Substitutions in a minibinder against a Hymenobacter protein

The target is the viral A-type inclusion protein from Hymenobacter.

Target sequence: MLLACQSTPEQSPTGGPAPENTRAAVLQHHDALMARLNGLVQEQLRSKGQLKTLARDTAPEALRRPEARRLRRLLGGLRAAEEAMMTWMHQYQEPDTARLTAHQYEDFWATEAEELRALDRLMSQALDSARTVR

Starting minibinder: MSEREERLLEEMLEEFREAAERVPEGDIKAVMYRILWKYARHFDPEEREELFEAGKELFAEVLAEKRRR

Modelled complex:
């Protein structure tokens, strides 16, 4: 999980869309999430390996079963985050500015920004779970 | 698929193979996603499925090649 760093407020232009709801900001946010995909994939590989090790473990079933269930949930969350990124990339379509009003254009990017914030939360939750696994 | 789209698909696959050679096995999937995104924007969403499938097929091939080395 990335903690929000609160520094002095950035000066945003008054009037027009919020800075994080612009095309440039949305695509920049997507690029930042793409940079985190390698960690997502690495944690999936780690979780799969831990499940294989657990399957060969001689420890009692009462100890192994809860751990296996936890690892499967972690793996499921990591896979869901990866799939959500793929879905976003599959569905992305540049808006036709010749056909949109200014409000429609702003609404489009605000919607995309909200979707990326949801994806960001999903990825961060999965990665935080992987890092706090015991 | 149009001739332009076929050229872009071939370019994507070549770029992916070249980029994948420069990274460790564990990073290849992230390279695949980056390259897919770079090219997917030139295709309608319905046509992107072929891109994604071709990329996944090449990923499996590249991964197998890395493991044989």
């Amino acid at each position: 999980m990335l903690l929000a760093c609160q520094s002095t407020p950035e000066q945003s232009p008054t009037g027009g869309p919020a800075p994080e709801n612009t095309r440039a900001a949305v695509l920049q946010h997507h690029d930042a999430l793409m940079a985190r995909l390698n960690g997502l994939v690495q944690e999936q590989l780690r979780s799969k390996g831990q499940l294989k090790t657990l399957a060969r473990d001689t420890a009692p079933e009462a100890l192994r079963r809860p751990e296996a269930r936890r690892l499967r949930r972690l793996l499921g969350g990591l896979r869901a985050a990866e799939e959500a990124m793929m879905t976003w990339m599959h569905q992305y379509q540049e808006p036709d500015t010749a056909r949109l009003t200014a409000h429609q254009y702003e609404d489009f990017w605000a919607t995309e920004a909200e979707e990326l914030r949801a994806l960001d939360r999903l990825m961060s939750q999965a990665l935080d779970s992987a890092r706090t696994v015991r | 698929m149009s001739e332009r789209e076929e050229r872009l698909l071939e370019e994507m696959l070549e770029e992916f193979r070249e980029a994948a050679e420069r990274v460790p096995e564990g990073d290849i999937k992230a390279v695949m996603y980056r390259i897919l995104w770079k090219y997917a924007r030139h295709f309608d969403p319905e046509e992107r499925e072929e891109l994604f499938e071709a990329g996944k097929e090449l990923f499996a091939e590249v991964l197998a090649e890395k493991r044989r080395r």

All structures and outcomes described here are computational predictions, and none has been confirmed by experiment.

The first round introduces Y33R into the binder's second helix, where Tyr33 lies against the target's Leu37, Glu82, Met86 and Met89 and hydrogen-bonds to Glu82. Relative to the starting design, the initial reference, this is predicted to be strongly deleterious. No reliable complex is obtained. Although arginine could pair with the glutamate, its charge probably suits the surrounding nonpolar surface poorly.

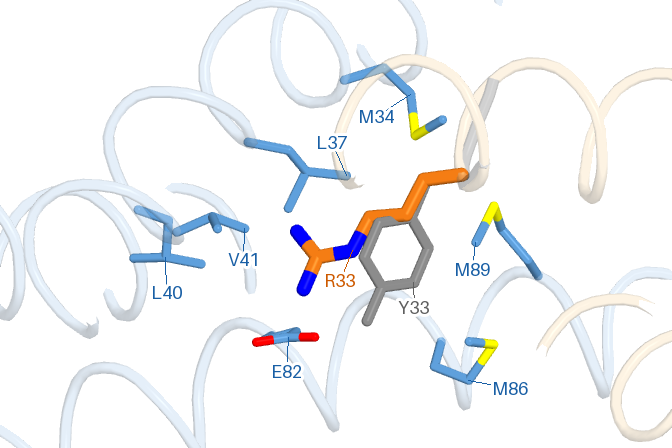
Y33R is overlaid on the reference pose, with the old side chain in gray, the new one in orange and target residues, including Leu37, Glu82 and Met86, in blue. These views use one predicted model apiece and draw its polar contacts as dashes; the text follows the consensus of the predictions, so the two can differ.

The second round combines D27H, W37N and F52Q. Binder Asp27 hydrogen-bonds to target Asn38, Trp37 rests on target His30, Trp88, Met89 and Tyr92, and Phe52, in the third helix, covers target Met86, Met89 and His90. The result is a large predicted loss, with no dependable binding mode. Replacing aromatic rings with small polar groups plausibly strips away hydrophobic packing, but the substitutions cannot be judged separately.

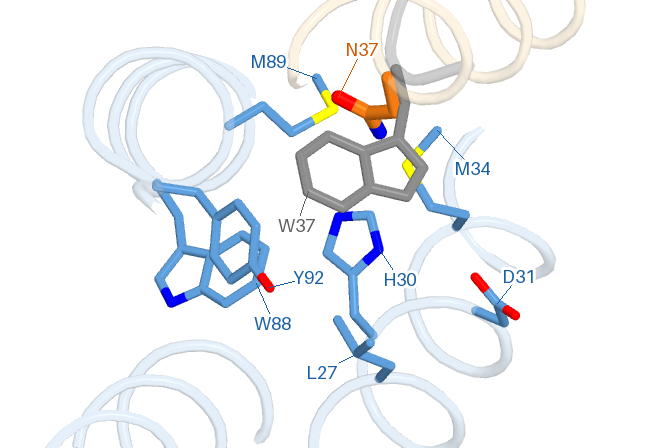
W37N is superimposed on the reference pose near target His30, Trp88, Met89 and Tyr92.

R48K alters the binder's third helix, where Arg48 leans on target His90 and hydrogen-bonds to the backbone of Met89, His90 and Tyr92. It is computed to be favorable, and the variant becomes the reference. Lys48 keeps these interactions except the bond to Met89, while binder Arg41 gains contact with target Tyr92. The compact ammonium group may fit these backbone carbonyls more easily than the broad guanidinium.

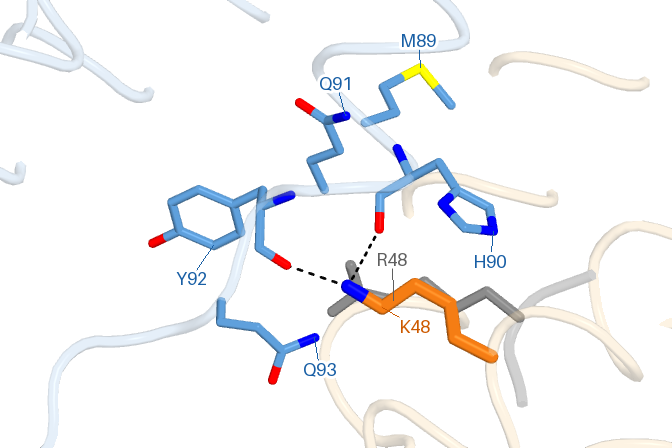
R48K is shown beside the target segment from Met89 to Gln93.

K48W next replaces that lysine, which bonds to the backbone of target His90 and Tyr92. Predicted affinity is much lower, and the binder cannot be placed with confidence. A bulky, uncharged indole is probably unable to reach the carbonyls as a flexible amine does.

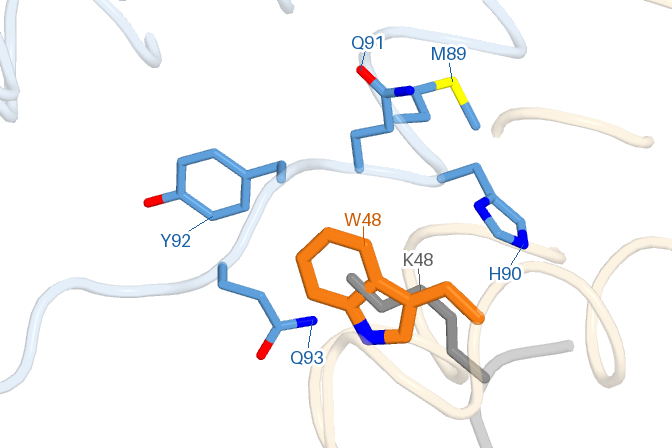
K48W is laid onto the reference pose beside target His90 and Tyr92.

The fifth round makes D27N, K29E and E49L together. In the reference, Asp27 hydrogen-bonds to target Asn38 and Gln42, Lys29 lies along target Val41 and forms a salt bridge with Glu82, and Glu49 hydrogen-bonds to target His90. Predicted binding is sharply reduced, and the arrangement of the complex becomes uncertain. Charge reversal opposite Glu82 is a plausible cause, although the other substitutions may contribute.

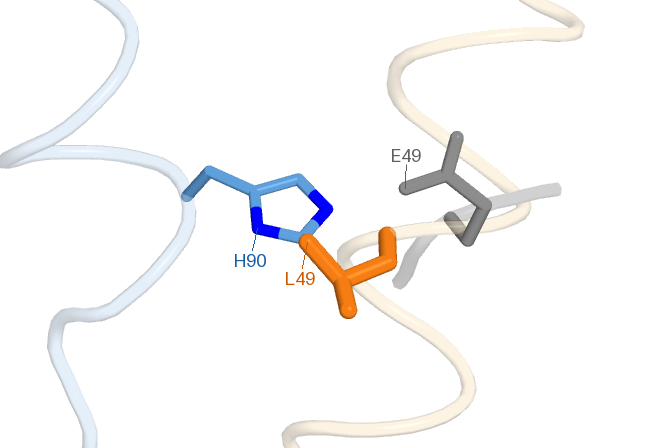
E49L is overlaid on the reference pose next to target His90.

G26H, A30Q and W37I all fall in the binder's second helix. The Gly26 backbone hydrogen-bonds to target Gln42, Ala30 sits against target Asn38, and Trp37 spans target Leu27, His30, Met34, Trp88, Met89 and Tyr92, with a hydrogen bond to His30. The combination is computed to be highly unfavorable and yields no credible pose. Crowding at the small residues, loss of the indole surface, or both could be responsible.

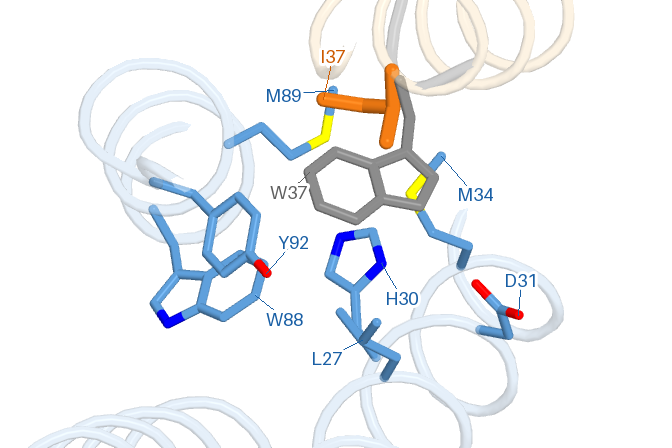
W37I is placed on the reference pose among target Leu27, His30, Trp88 and Tyr92.

In the seventh round, W37M alone replaces the tryptophan covering that broad patch. A large predicted loss follows, again without a trustworthy complex. Since methionine is also hydrophobic, the site appears to require something more, probably the breadth and rigidity of the indole.

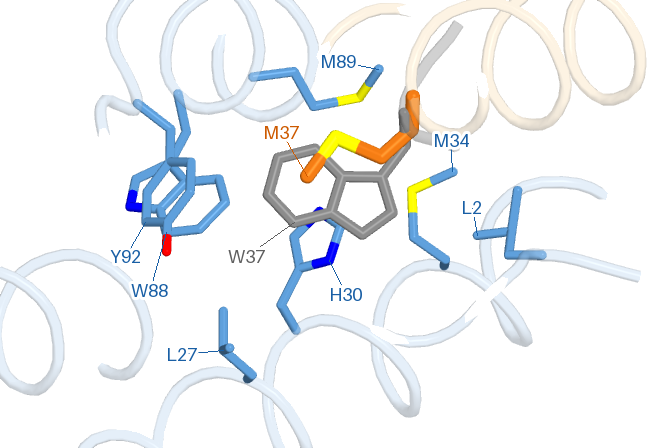
W37M is shown with target His30, Met34, Trp88, Met89 and Tyr92.

Y33A removes the binder ring that contacts target Leu37, Glu82, Met86 and Met89. The substitution is predicted to be deleterious. Ala33 retains only Met86, and packing is also lost between binder Arg41, Lys48 and Phe52 and target Tyr92, His90 and Met86, respectively. The ring may therefore help seat the wider interface.

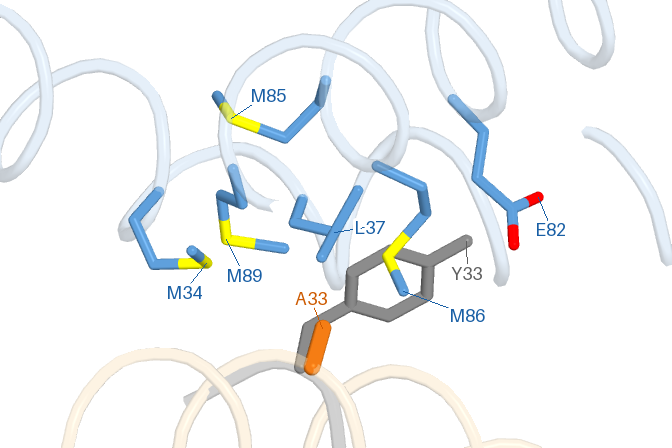
Y33A is shown facing target Leu37, Glu82, Met86 and Met89.

The ninth round tests K29R, at the binder lysine that touches target Val41 and pairs with Glu82. Predicted affinity is lower. Arg29 preserves the salt bridge and the Val41 contact but no longer packs against Glu82, which suggests that side-chain shape matters here as well as charge.

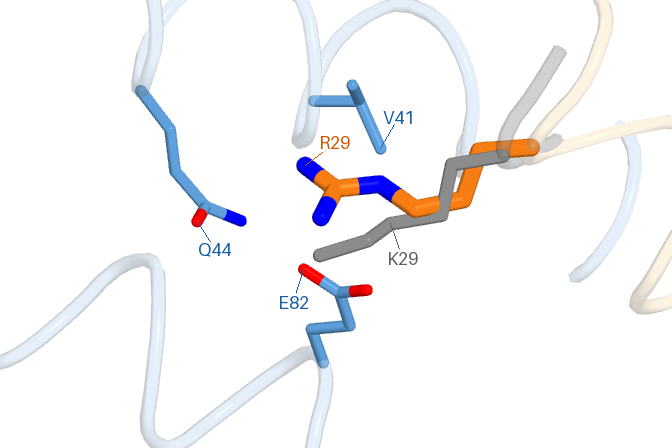
K29R appears with target Val41, Gln44 and Glu82.

D27Q, R34K and E49D are then made together. Binder Asp27 hydrogen-bonds to target Asn38 and Gln42, binder Arg34 grazes target Met34, and binder Glu49 bonds to target His90. Predicted binding is improved, and all three substitutions enter the reference. Gln27 only brushes the former partners of the aspartate, Lys34 remains in marginal contact, and Asp49 keeps the bond to His90. These contacts do not explain the gain, and no single substitution can be credited.

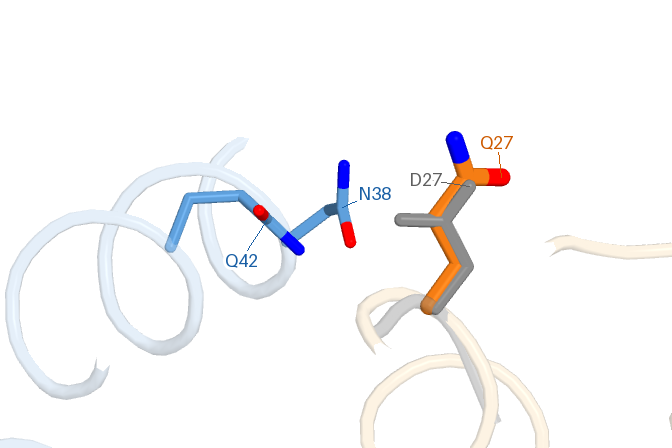
D27Q is shown opposite target Asn38 and Gln42.

The eleventh round combines K29Y, D44Q and F52I. Lys29 engages target Val41 and Glu82, Asp44 lies in a binder loop without persistent target contact, and Phe52 covers target Met86, Met89 and His90. The set is predicted to be severely deleterious, leaving the binder without a well-defined position. Loss of the salt bridge or of the flat ring at position 52 could account for this, though neither is isolated.

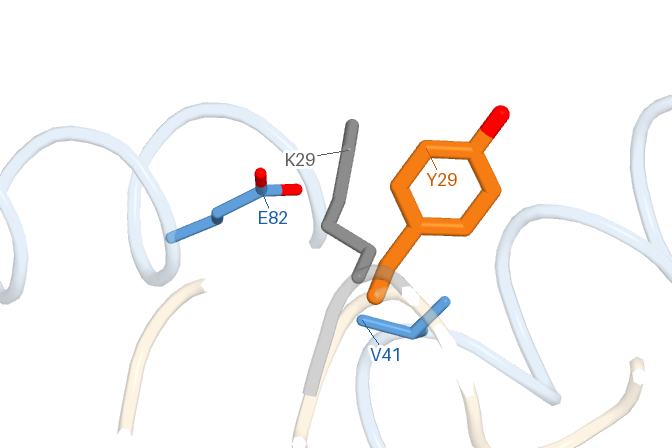
K29Y is superimposed on the reference pose near target Val41 and Glu82.

P45F changes the proline at the start of the binder's third helix, which rests against target Gln93. Predicted affinity falls steeply, and no reliable pose emerges. Phenylalanine may be too large for this polar edge, or proline may be needed to shape the beginning of the helix.

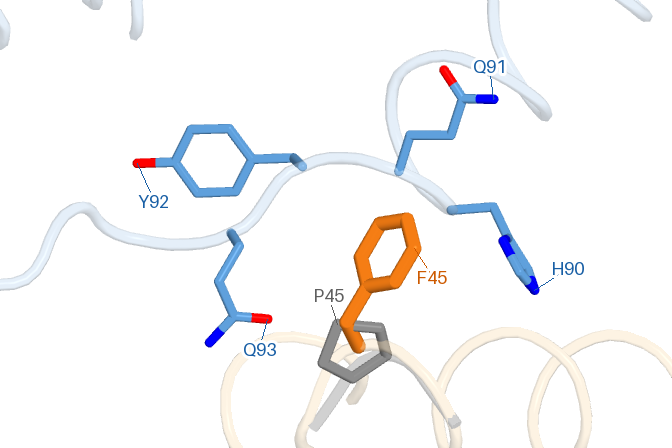
P45F is overlaid on the reference pose beside target His90 to Gln93.

The thirteenth round introduces Q27T, P45N and K48M. Gln27 lightly touches target Asn38 and Gln42, Pro45 meets target Gln93, and Lys48 lies on target His90 while bonding to the backbone of His90 and Tyr92. This variant is computed to be strongly unfavorable. Thr27 stays peripheral, Asn45 adds a hydrogen bond to Gln93, and Met48 keeps the His90 contact but loses the backbone bonds. That loss is a likely contributor, consistent with K48W, although removal of the proline may also matter.

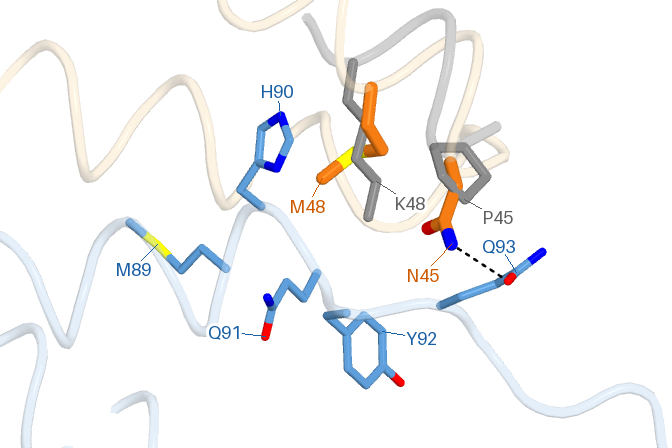
K48M and P45N are shown along target Met89 to Gln93.

L9M lies in the binder's first helix, where Leu9 makes no sustained contact with the target. It is predicted to be neutral and is not carried forward. Met9 likewise has no lasting partner, which probably explains the result, and the bond from binder Lys48 to the target His90 backbone lapses without evident cost.

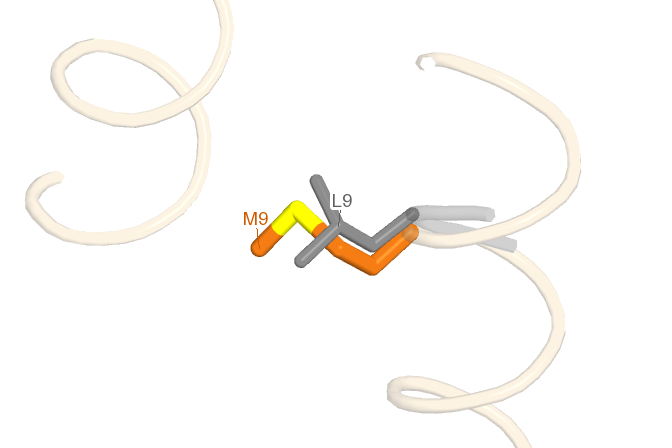
L9M is shown with no target residue near enough to be drawn.

R41Q replaces an arginine in the binder's second helix that sits near the similarly charged target Arg23. The outcome is a large predicted loss. Gln41 has no stable target contact, the binder shifts, and its Lys48 no longer packs against target His90. Any relief of repulsion seems to be outweighed, perhaps because the long arginine side chain, seen earlier against target Tyr92, helps position the binder.

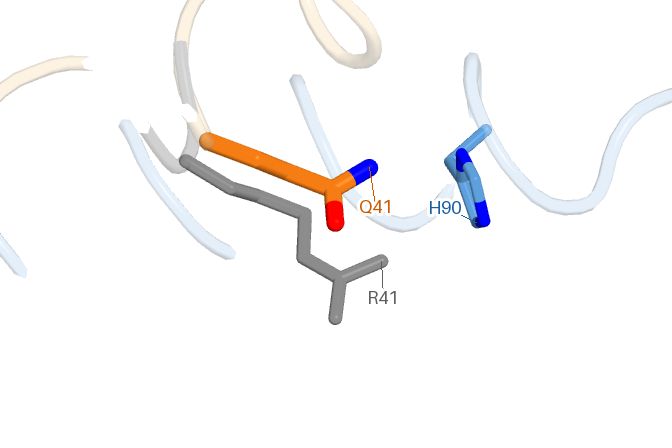
R41Q is shown with target His90, the previous binder being laid onto the new pose.

In the sixteenth round, Y33F removes the hydroxyl through which binder Tyr33 bonds to target Glu82, on a ring that also contacts target Leu37, Met85, Met86 and Met89. The substitution is predicted to be beneficial and joins the reference. Phe33 keeps all the packing without the hydrogen bond. In this methionine-rich site, the bond may not repay the cost of taking a hydroxyl out of water.

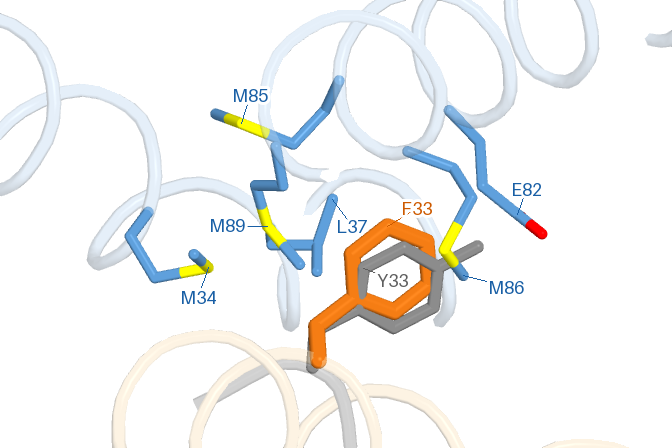
Y33F is shown among target Leu37, Glu82, Met85, Met86 and Met89.

F33A then truncates the phenylalanine lying against those same target residues. Predicted binding is greatly reduced. Ala33 only skims target Met34, Leu37, Met86 and Met89, and binder Leu36 loses its contact with Met86. As with Y33A, a methyl group apparently leaves the site underfilled.

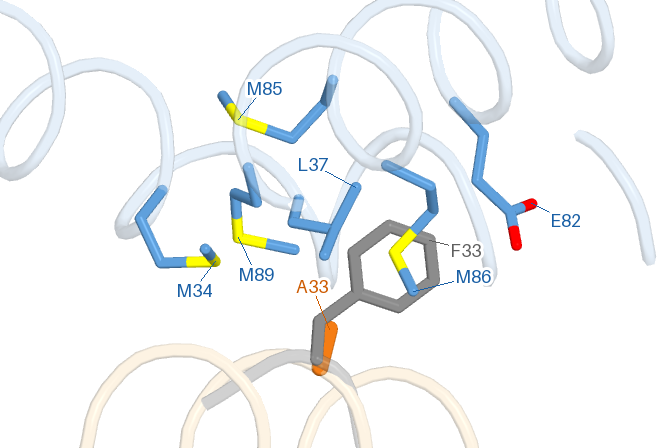
F33A is shown with target Met34, Leu37, Met86 and Met89.

The best design is thus that of the sixteenth round, carrying D27Q, Y33F, R34K, R48K and E49D. Its interface is modelled with confidence, and its predicted binding is much improved over the start.

Final sequence: MSEREERLLEEMLEEFREAAERVPEGQIKAVMFKILWKYARHFDPEEKDELFEAGKELFAEVLAEKRRR

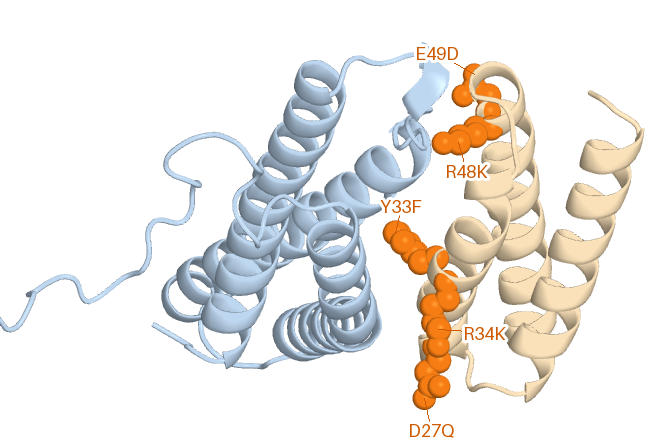
The final complex shows the target in pale blue and the binder in pale orange, with side chains that differ from the start as orange spheres.

Against this target, the predictions favor an aromatic core over the surface around target Met86 and Met89. Binder position 33 does best with phenylalanine, ahead of tyrosine, and position 37 with tryptophan. Binder Phe52 completes this core, although it is replaced only alongside other residues. At the margins, the predictions prefer lysine to arginine both at position 29, opposite target Glu82, and at position 48, where it bonds to the target Tyr92 backbone. They also favor retaining binder Arg41 against target Tyr92 and Pro45 against target Gln93. Support for binder Gln27, Lys34 and Asp49 is collective, as is that for the small Gly26 and Ala30. The changes to avoid are a small or charged residue at position 33, a smaller nonaromatic residue at 37, glutamine at 41 and bulky aromatics at 45 or 48.